# Nanobody design against a Sporolactobacillus DUF771 protein

The target is a DUF771 domain-containing protein from Sporolactobacillus.

Target sequence: MPDVQVIVDNQFLAQEVDKVIGQRLSDMGVGTYWTMQRLEYETGHKRDWIKDHILSDPALFREPRPIAKIVKGQWLFRAKGMSEHLDKLFDQL

Starting nanobody, numbered sequentially along the chain: QVQLVESGGGLVRTGGSLRLSCAASGSVSNIIAMKWYRQAPGLQREWIATITRKGATDYASSVEGRFTGSRENEETVYLYLNNLEPEDTAVYYCEVQMFDEARFYWGQGTQVTVSS

The predicted pose of the binder on its target:
Amino acid sequence: MPDVQVIVDNQFLAQEVDKVIGQRLSDMGVGTYWTMQRLEYETGHKRDWIKDHILSDPALFREPRPIAKIVKGQWLFRAKGMSEHLDKLFDQL
Amino acid sequence: QVQLVESGGGLVRTGGSLRLSCAASGSVSNIIAMKWYRQAPGLQREWIATITRKGATDYASSVEGRFTGSRENEETVYLYLNNLEPEDTAVYYCEVQMFDEARFYWGQGTQVTVSS
């Protein structure tokens, strides 16, 4: 029988591991802030879609504790608040 | 880059109404939200309303039910101030939140004065 050699794609493996770890941490409430990259991961959409369909809700910007803001050129999102917001959006689909 | 011009302030009596305008120029397609703040003498700036790119609104509890925000177009939002009270006397500022840029842009403000 011929030998079978399995070649692991390190980039694919890293992506799958990041998915599992990200899911576990989100489920446990670990992590205070998400980046735009994390929000893309959690929603499965790119930043332009997020701009038009997520960031269109003014509740995300409600003072004094906004869920979404830009700090030094990067979007940051409160993890708990954004998760709850995404749950509400899902219920409205 | 965005420039903002607030207008529509003035002197009104208690119970009166005003319409404030915020007109943006420049890279307006990158605006994600336009916000209204006010600052009374000796006090910190207070957020009062947010109008998002799609026209959805949110209000501080201090003005909810009396103030109404609306988006006229990509460049202009209005804030309708109704049932004004002396406590509403302040300079009203417009601020824009950009999608691709950390810097917030502010106008010079428009004075609203409510007399007894």

All structures and changes in binding described here are computational predictions, not measurements.

## 1. D58N/F99Y

The D58N/F99Y variant scores far below the starting nanobody, which remains the working design. In the binder's CDR2, Asp58 lies against target Pro58 and forms a salt bridge with target Arg62. In CDR3, Phe99 nestles among target Met36, Arg47, Lys51, Leu55 and Trp75. The substitutions remove the acid's charge and add a hydroxyl to the ring, and the variant has no reliable predicted pose. This pair alone cannot show which change matters.

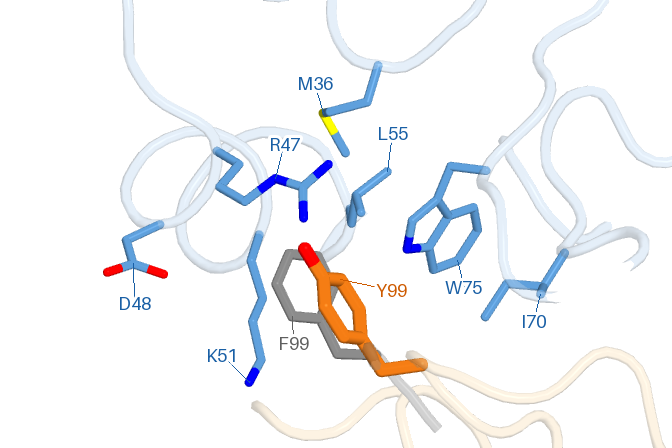
F99Y beside target Met36, Arg47, Lys51, Leu55 and Trp75, with the old side chain gray, the new one orange and target residues blue. Dashes in these pictures mark polar contacts in a single prediction; the text counts only contacts that most of the models share.

## 2. M98L/D100E

With M98L/D100E, the modelled interaction is essentially unchanged, and neither substitution is kept. Binder Leu98, like the methionine it replaces in CDR3, only grazes target Ile70 and Trp75. Binder Glu100 preserves the aspartate's salt bridge to target Arg47 despite its extra length. Both changes conserve the local chemistry.

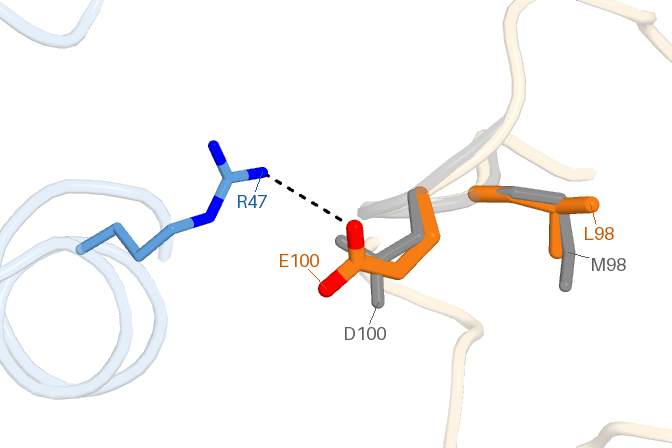
M98L/D100E with target Arg47.

## 3. D58Y

D58Y on its own makes the modelled interaction much weaker and is dropped. Tyrosine puts a large, neutral ring where the binder's short acid pairs with target Arg62, and no dependable pose emerges. The lost charge, the added bulk beside target Pro58, or both could be responsible.

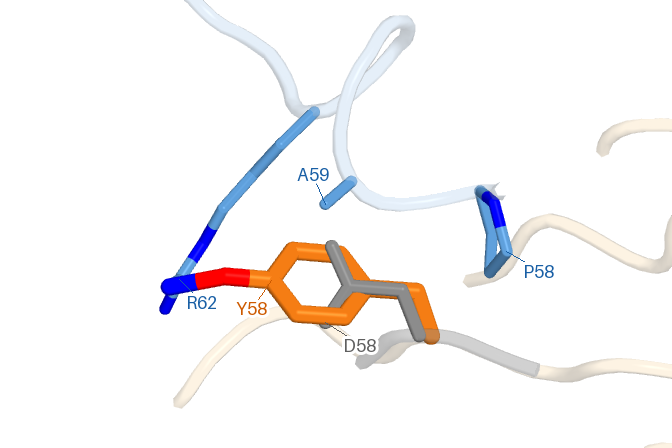
D58Y near target Pro58, Ala59 and Arg62.

## 4. I32V

I32V scores about level with the working design and is not adopted. In CDR1, binder Ile32 rests on target Lys51, Leu55 and Trp75. The smaller valine gives up those contacts and meets target Phe61 instead, so one hydrophobic contact may be compensating for the others.

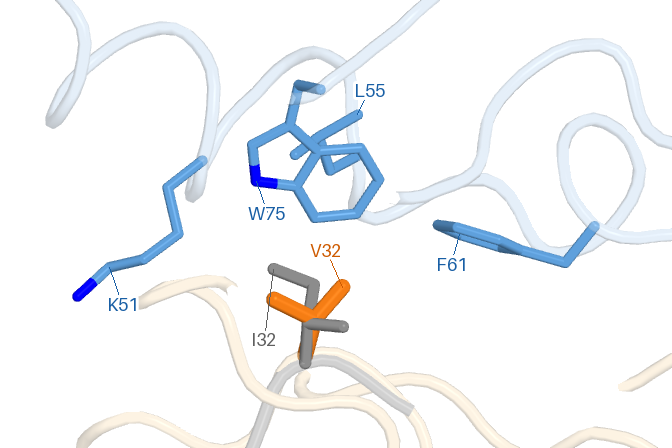
I32V among target Lys51, Leu55, Phe61 and Trp75.

## 5. T50L/D58E

The score for T50L/D58E falls far below that of the working design, and both substitutions are discarded. Binder Thr50 and Asp58, both in CDR2, touch target Pro58. Glutamate retains the charge that pairs with target Arg62, yet the variant cannot be placed with confidence. Both new side chains are larger, so crowding around the proline is plausible, though either could be the cause.

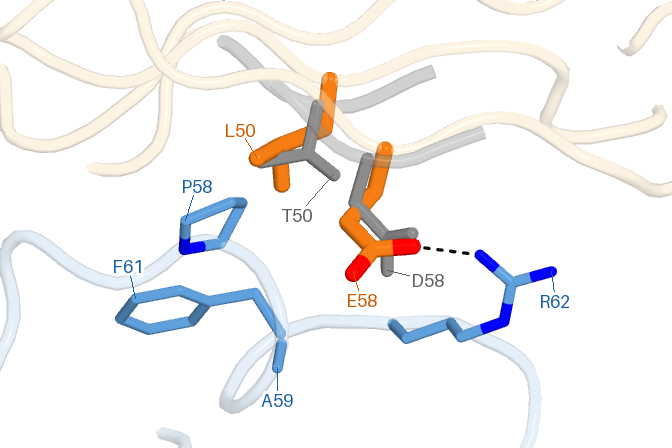
T50L/D58E near target Pro58, Phe61 and Arg62.

## 6. I32L/Y59L

The modelled interaction gets weaker with I32L/Y59L, so the working design stands. Binder Leu32 still reaches target Leu55 and Trp75 but trades Lys51 for Phe61. In CDR2, binder position 59 hydrogen-bonds to target Arg62 through its backbone, and leucine keeps that bond. These modest shifts do not clearly explain the decline or assign it to either substitution.

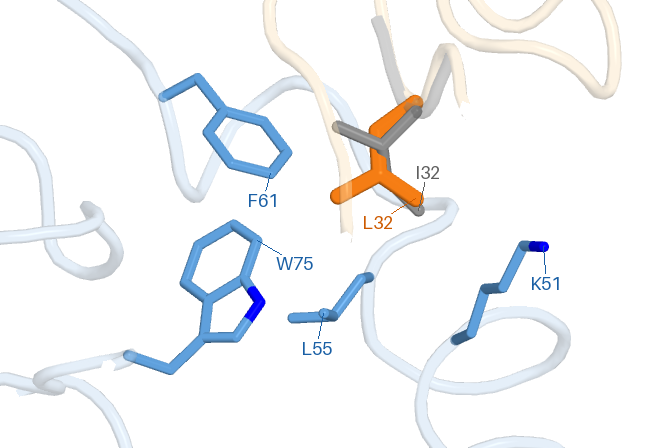
I32L among target Lys51, Leu55, Phe61 and Trp75.

## 7. T52S/T57V

T52S/T57V leaves the score about where it was and is not carried forward. In CDR2, binder Ser52 retains the threonine's hydroxyl, its hydrogen bond to the backbone of target Ser56, and its contact with target Ser56 and Pro58. Binder position 57 only brushes that proline as either threonine or valine. Elsewhere, the salt bridge from binder Asp100 to target Arg47 disappears with no evident net cost.

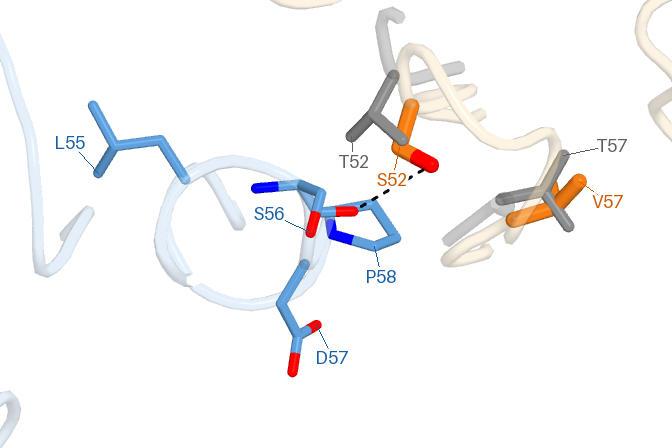
T52S/T57V beside target Ser56, Asp57 and Pro58.

## 8. R53E/F99Y

R53E/F99Y scores below the working design and is set aside. In CDR2, binder Arg53 forms a salt bridge with target Asp52, although it also sits near the positive target Lys51. Glutamate replaces that bridge with a likely repulsion between acids. Binder Tyr99 keeps its contacts with target Lys51, Leu55 and Trp75, loses Met36, and hydrogen-bonds to Arg47 instead of packing against it. Either substitution could contribute to the decline.

Because Tyr99 is compatible with a pose here, D58N becomes the stronger suspect in variant 1.

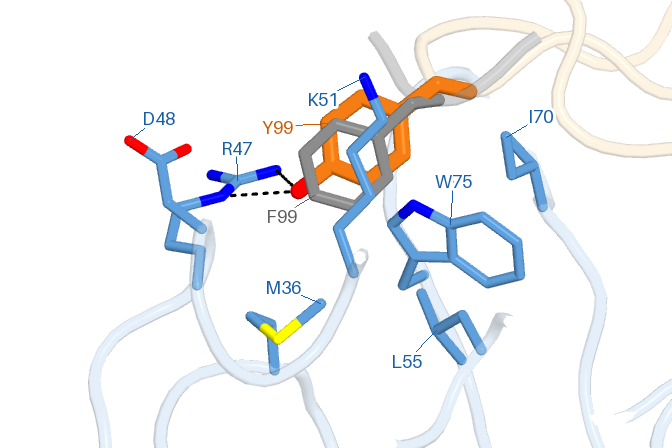
F99Y among target Met36, Arg47, Lys51, Leu55 and Trp75.

## 9. T52A/F99V

For T52A/F99V, the modelled interaction is far weaker, and the pair is rejected. Alanine removes the hydroxyl that binder Thr52 offers to the backbone of target Ser56. Valine is much smaller than binder Phe99 and probably cannot span the target surface from Met36 to Leu55 and Trp75. No trustworthy pose remains, and the two losses cannot be separated.

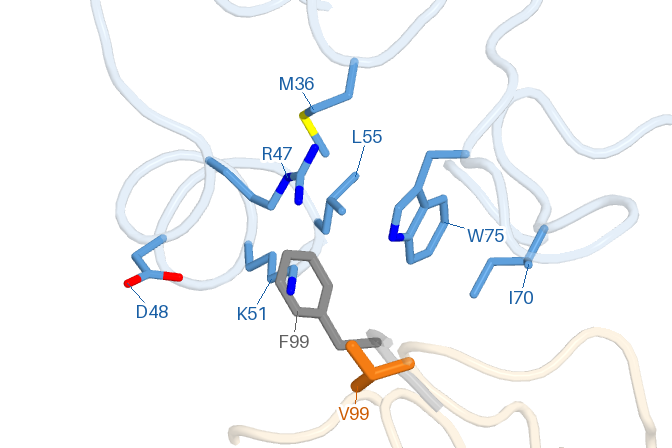
F99V with target Met36, Arg47, Lys51, Leu55 and Trp75.

## 10. N30G/A56R

N30G/A56R scores above the working design and takes its place. In CDR1, binder Asn30 makes only a glancing contact with target Lys51, and glycine makes no consistent contact. In CDR2, binder Arg56 keeps the alanine's contact with target Pro58 and extends to target Asp57, lying against it and forming a salt bridge. That pairing is chemically suitable, but it need not be the source of the gain, since glycine may also let CDR1 settle differently.

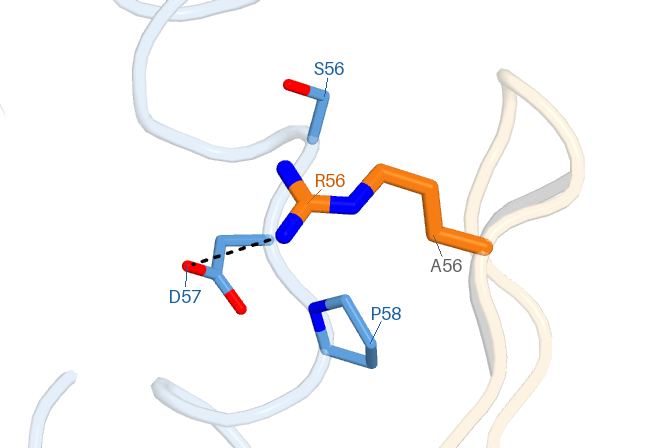
A56R beside target Ser56, Asp57 and Pro58.

## 11. M98S/D100N

M98S/D100N makes the modelled interaction much stronger and becomes the new working design. Binder Ser98 remains at the fringe of target Ile70 and Trp75, while Asn100 gives up the salt bridge and hardly reaches target Arg47. The new contacts lie in CDR1, where binder Ala33 and Lys35 lean on target Phe61 and Lys35 hydrogen-bonds to its backbone.

The altered CDR3 may let the whole nanobody seat better, though neither substitution can be credited alone. The bridge to target Arg47 appears dispensable.

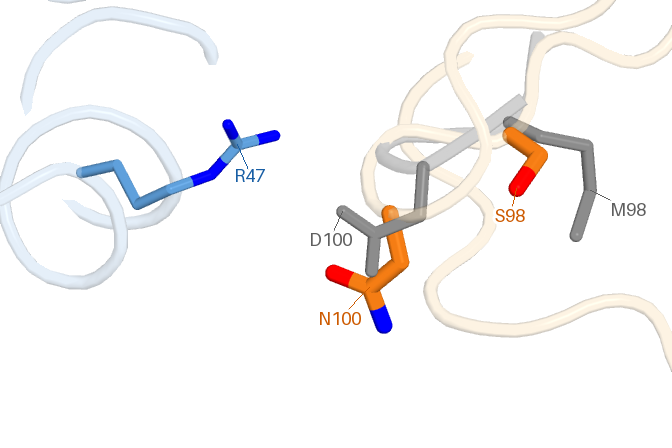
M98S/D100N with target Arg47.

## 12. Q97L

With Q97L the modelled interaction gets stronger, and the substitution joins the working design. In CDR3, binder Gln97 touches target Ile70. Leucine keeps that contact and adds target Phe61, which binder Thr50 now meets as well. A nonpolar side chain probably suits these hydrophobic residues better than an amide does. The gain comes despite the loss of a backbone hydrogen bond from binder Phe99 to target Arg47.

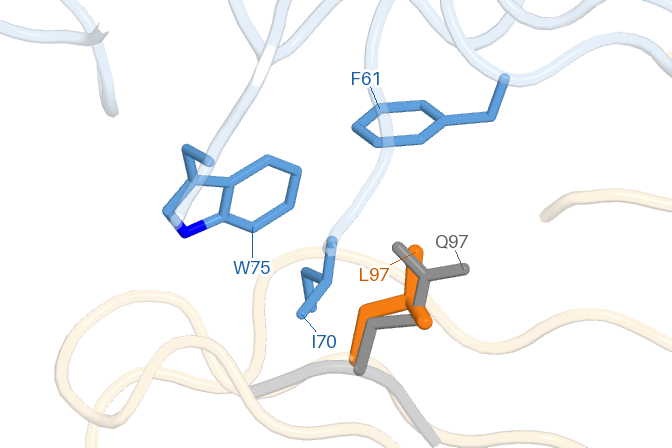
Q97L near target Phe61, Ile70 and Trp75.

## 13. T50L/D58W

T50L/D58W scores far below the working design and is discarded. Binder Thr50 now lies against both target Pro58 and Phe61, with binder Asp58 alongside, bridging to target Arg62. Leucine and tryptophan add bulk and remove the charge, leaving no credible pose. The result resembles the other replacements of Asp58, so it says little about Leu50 itself.

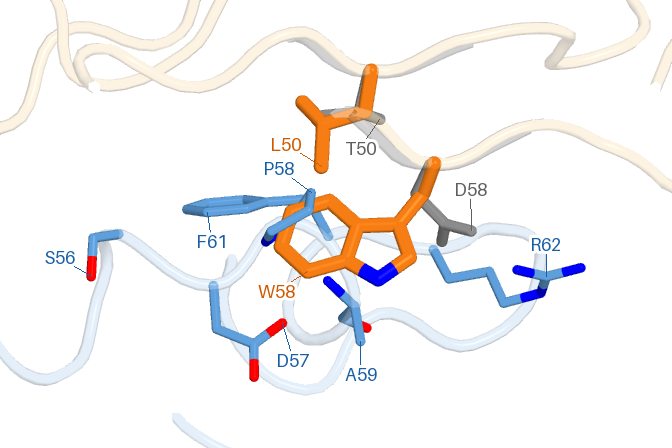
T50L/D58W laid onto the earlier design's pose, near target Pro58, Phe61 and Arg62.

## 14. R56A

The reversion R56A makes no appreciable difference to the score, and the working design keeps its arginine. Binder Ala56 still touches target Pro58 but loses all contact with target Asp57, including the salt bridge. That bridge therefore seems to add little here. N30G may have supplied the gain in variant 10, although the design has changed since then and glycine is not tested alone.

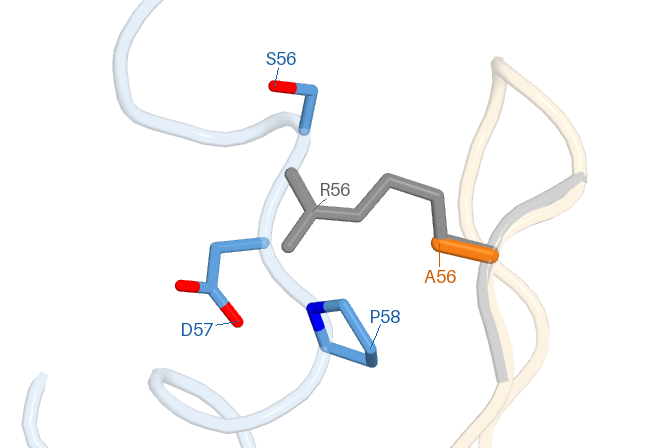
R56A beside target Ser56, Asp57 and Pro58.

## 15. Y59F

Y59F scores on a par with the working design, so tyrosine stays. The binder's hydrogen bond from position 59 to target Arg62 uses the backbone and survives removal of the ring hydroxyl. That hydroxyl appears to contribute little to the interface.

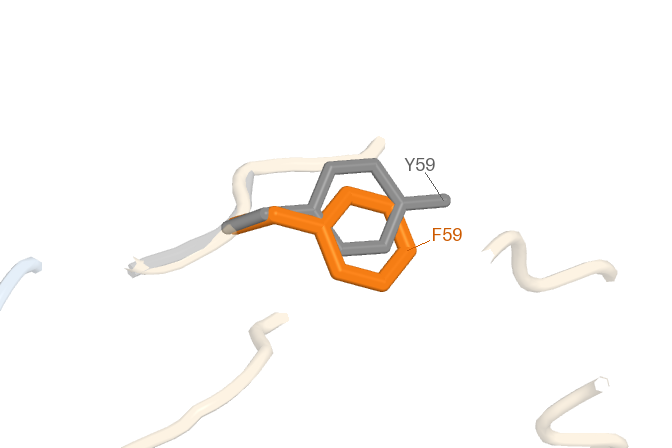
Y59F, with no target residue close enough to be drawn.

## 16. T57I

The modelled interaction holds steady with T57I, which is not kept. Binder Ile57 skims target Pro58 just as threonine does. The larger hydrophobic side chain seems to find no extra target surface to cover.

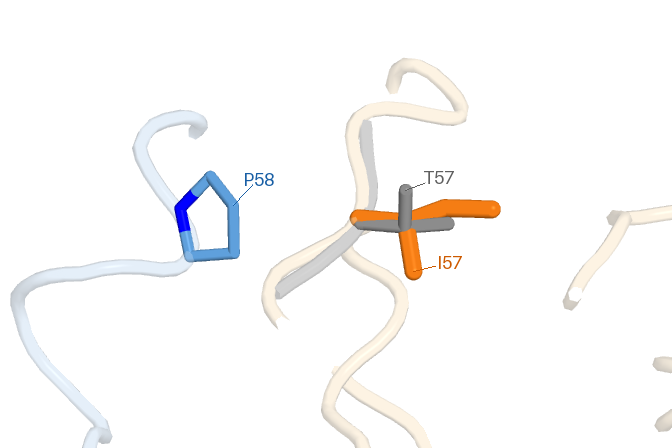
T57I near target Pro58.

## 17. K35T/D58F

With K35T/D58F, the modelled interaction weakens sharply, and the working design is unchanged. In CDR1, binder Lys35 lies along target Phe61, hydrogen-bonds to its backbone and forms a salt bridge with target Glu63. Threonine is short and uncharged, and phenylalanine at binder position 58 cannot form a salt bridge with target Arg62. No reliable pose is found. Since D58Y alone has a similar effect, the cost of K35T remains unknown.

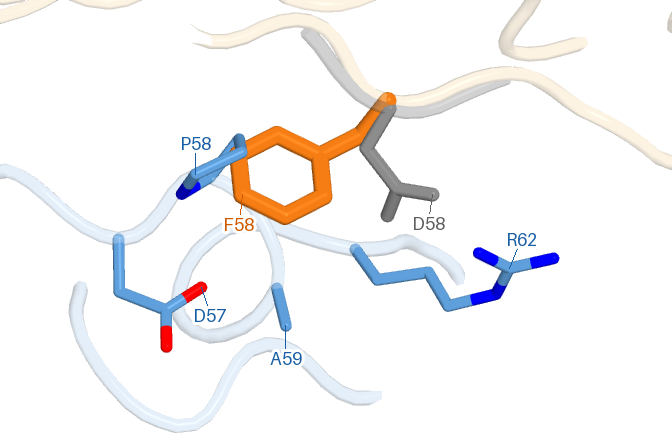
D58F laid onto the earlier design's pose, near target Asp57, Pro58 and Arg62.

## 18. T57R

T57R neither raises nor lowers the score appreciably and is left out. Binder Arg57 stays marginal to target Pro58 and gains no salt bridge. Threonine, valine, isoleucine and arginine all behave similarly here, which suggests that this side chain lies largely outside the interface.

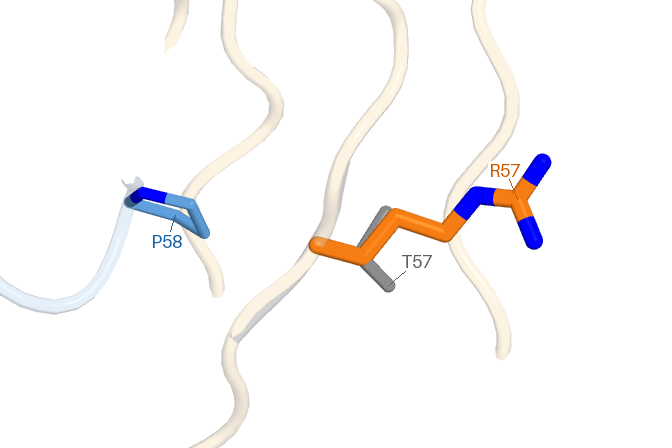
T57R near target Pro58.

## 19. K35R/T52Q

K35R/T52Q scores far below the working design and is not adopted. Binder Arg35 keeps the salt bridge to target Glu63 and the hydrogen bond to the backbone of target Phe61, but no longer packs against that residue. Binder Gln52 shifts its hydrogen bond from the backbone of target Ser56 to that of Leu55 and adds contact with target Asp57.

Nearby, binder Ala33 leaves target Phe61, while binder Arg53 and Lys54 lose their salt bridge and hydrogen bond, respectively, to target Asp52. The larger side chains may displace CDR1 and CDR2, though their separate effects are unresolved.

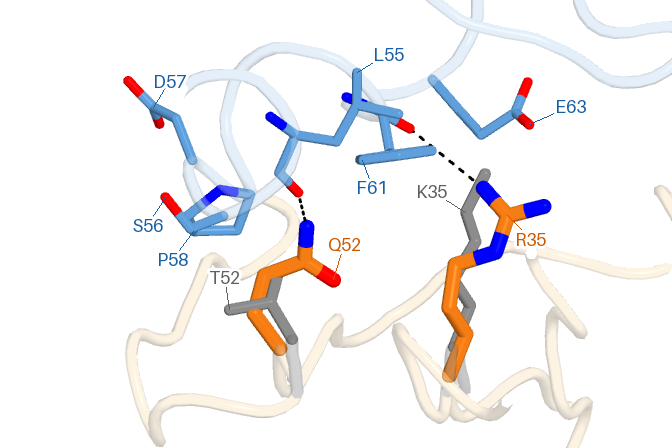
K35R/T52Q among target Leu55, Ser56, Asp57, Pro58, Phe61 and Glu63.

## The resulting design

The best design is variant 12, which carries N30G/A56R/Q97L/M98S/D100N. It scores far above the starting nanobody and has a confidently predicted interface.

Final sequence: QVQLVESGGGLVRTGGSLRLSCAASGSVSGIIAMKWYRQAPGLQREWIATITRKGRTDYASSVEGRFTGSRENEETVYLYLNNLEPEDTAVYYCEVLSFNEARFYWGQGTQVTVSS

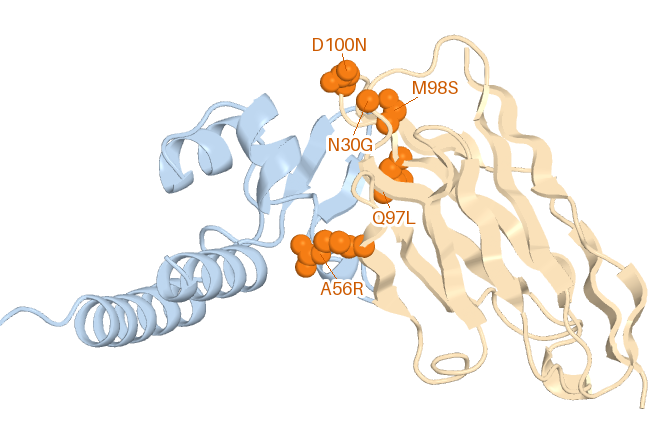
The whole final complex, with the target pale blue, the binder pale orange and side chains that differ from the start as orange spheres.

## What the predictions favor

The clearest preference is for aspartate at binder position 58, against target Pro58 and paired with target Arg62. Every variant that replaces it loses a reliable pose, although only D58Y does so as a single substitution. Nearby, the predictions favor a small hydroxyl-bearing residue at binder position 52, facing the backbone of target Ser56. Binder Lys35 and framework Tyr37 engage target Glu63, framework Trp47 rests on target Arg62 and Glu63, and binder Arg53 complements target Asp52.

The target's hydrophobic surfaces are best matched by nonpolar side chains. Binder Leu97 against target Phe61 and Ile70 is the one gain isolated to a single substitution. Binder Phe99 covers target Met36, Leu55 and Trp75, with Ile32 beside it, and neither tested replacement for Phe99 appears in a better variant.

The predictions also favor binder Ser98 with Asn100, and Gly30 with Arg56, each as a pair. Salt bridges to target Arg47 and Asp57 appear optional, and binder position 57 accepts varied chemistry. On the evidence of mostly paired substitutions, the changes to avoid are replacing binder Asp58, adding bulk at positions 35, 50 and 52, removing the hydroxyl at 52, shrinking Phe99, and placing an acid opposite target Asp52.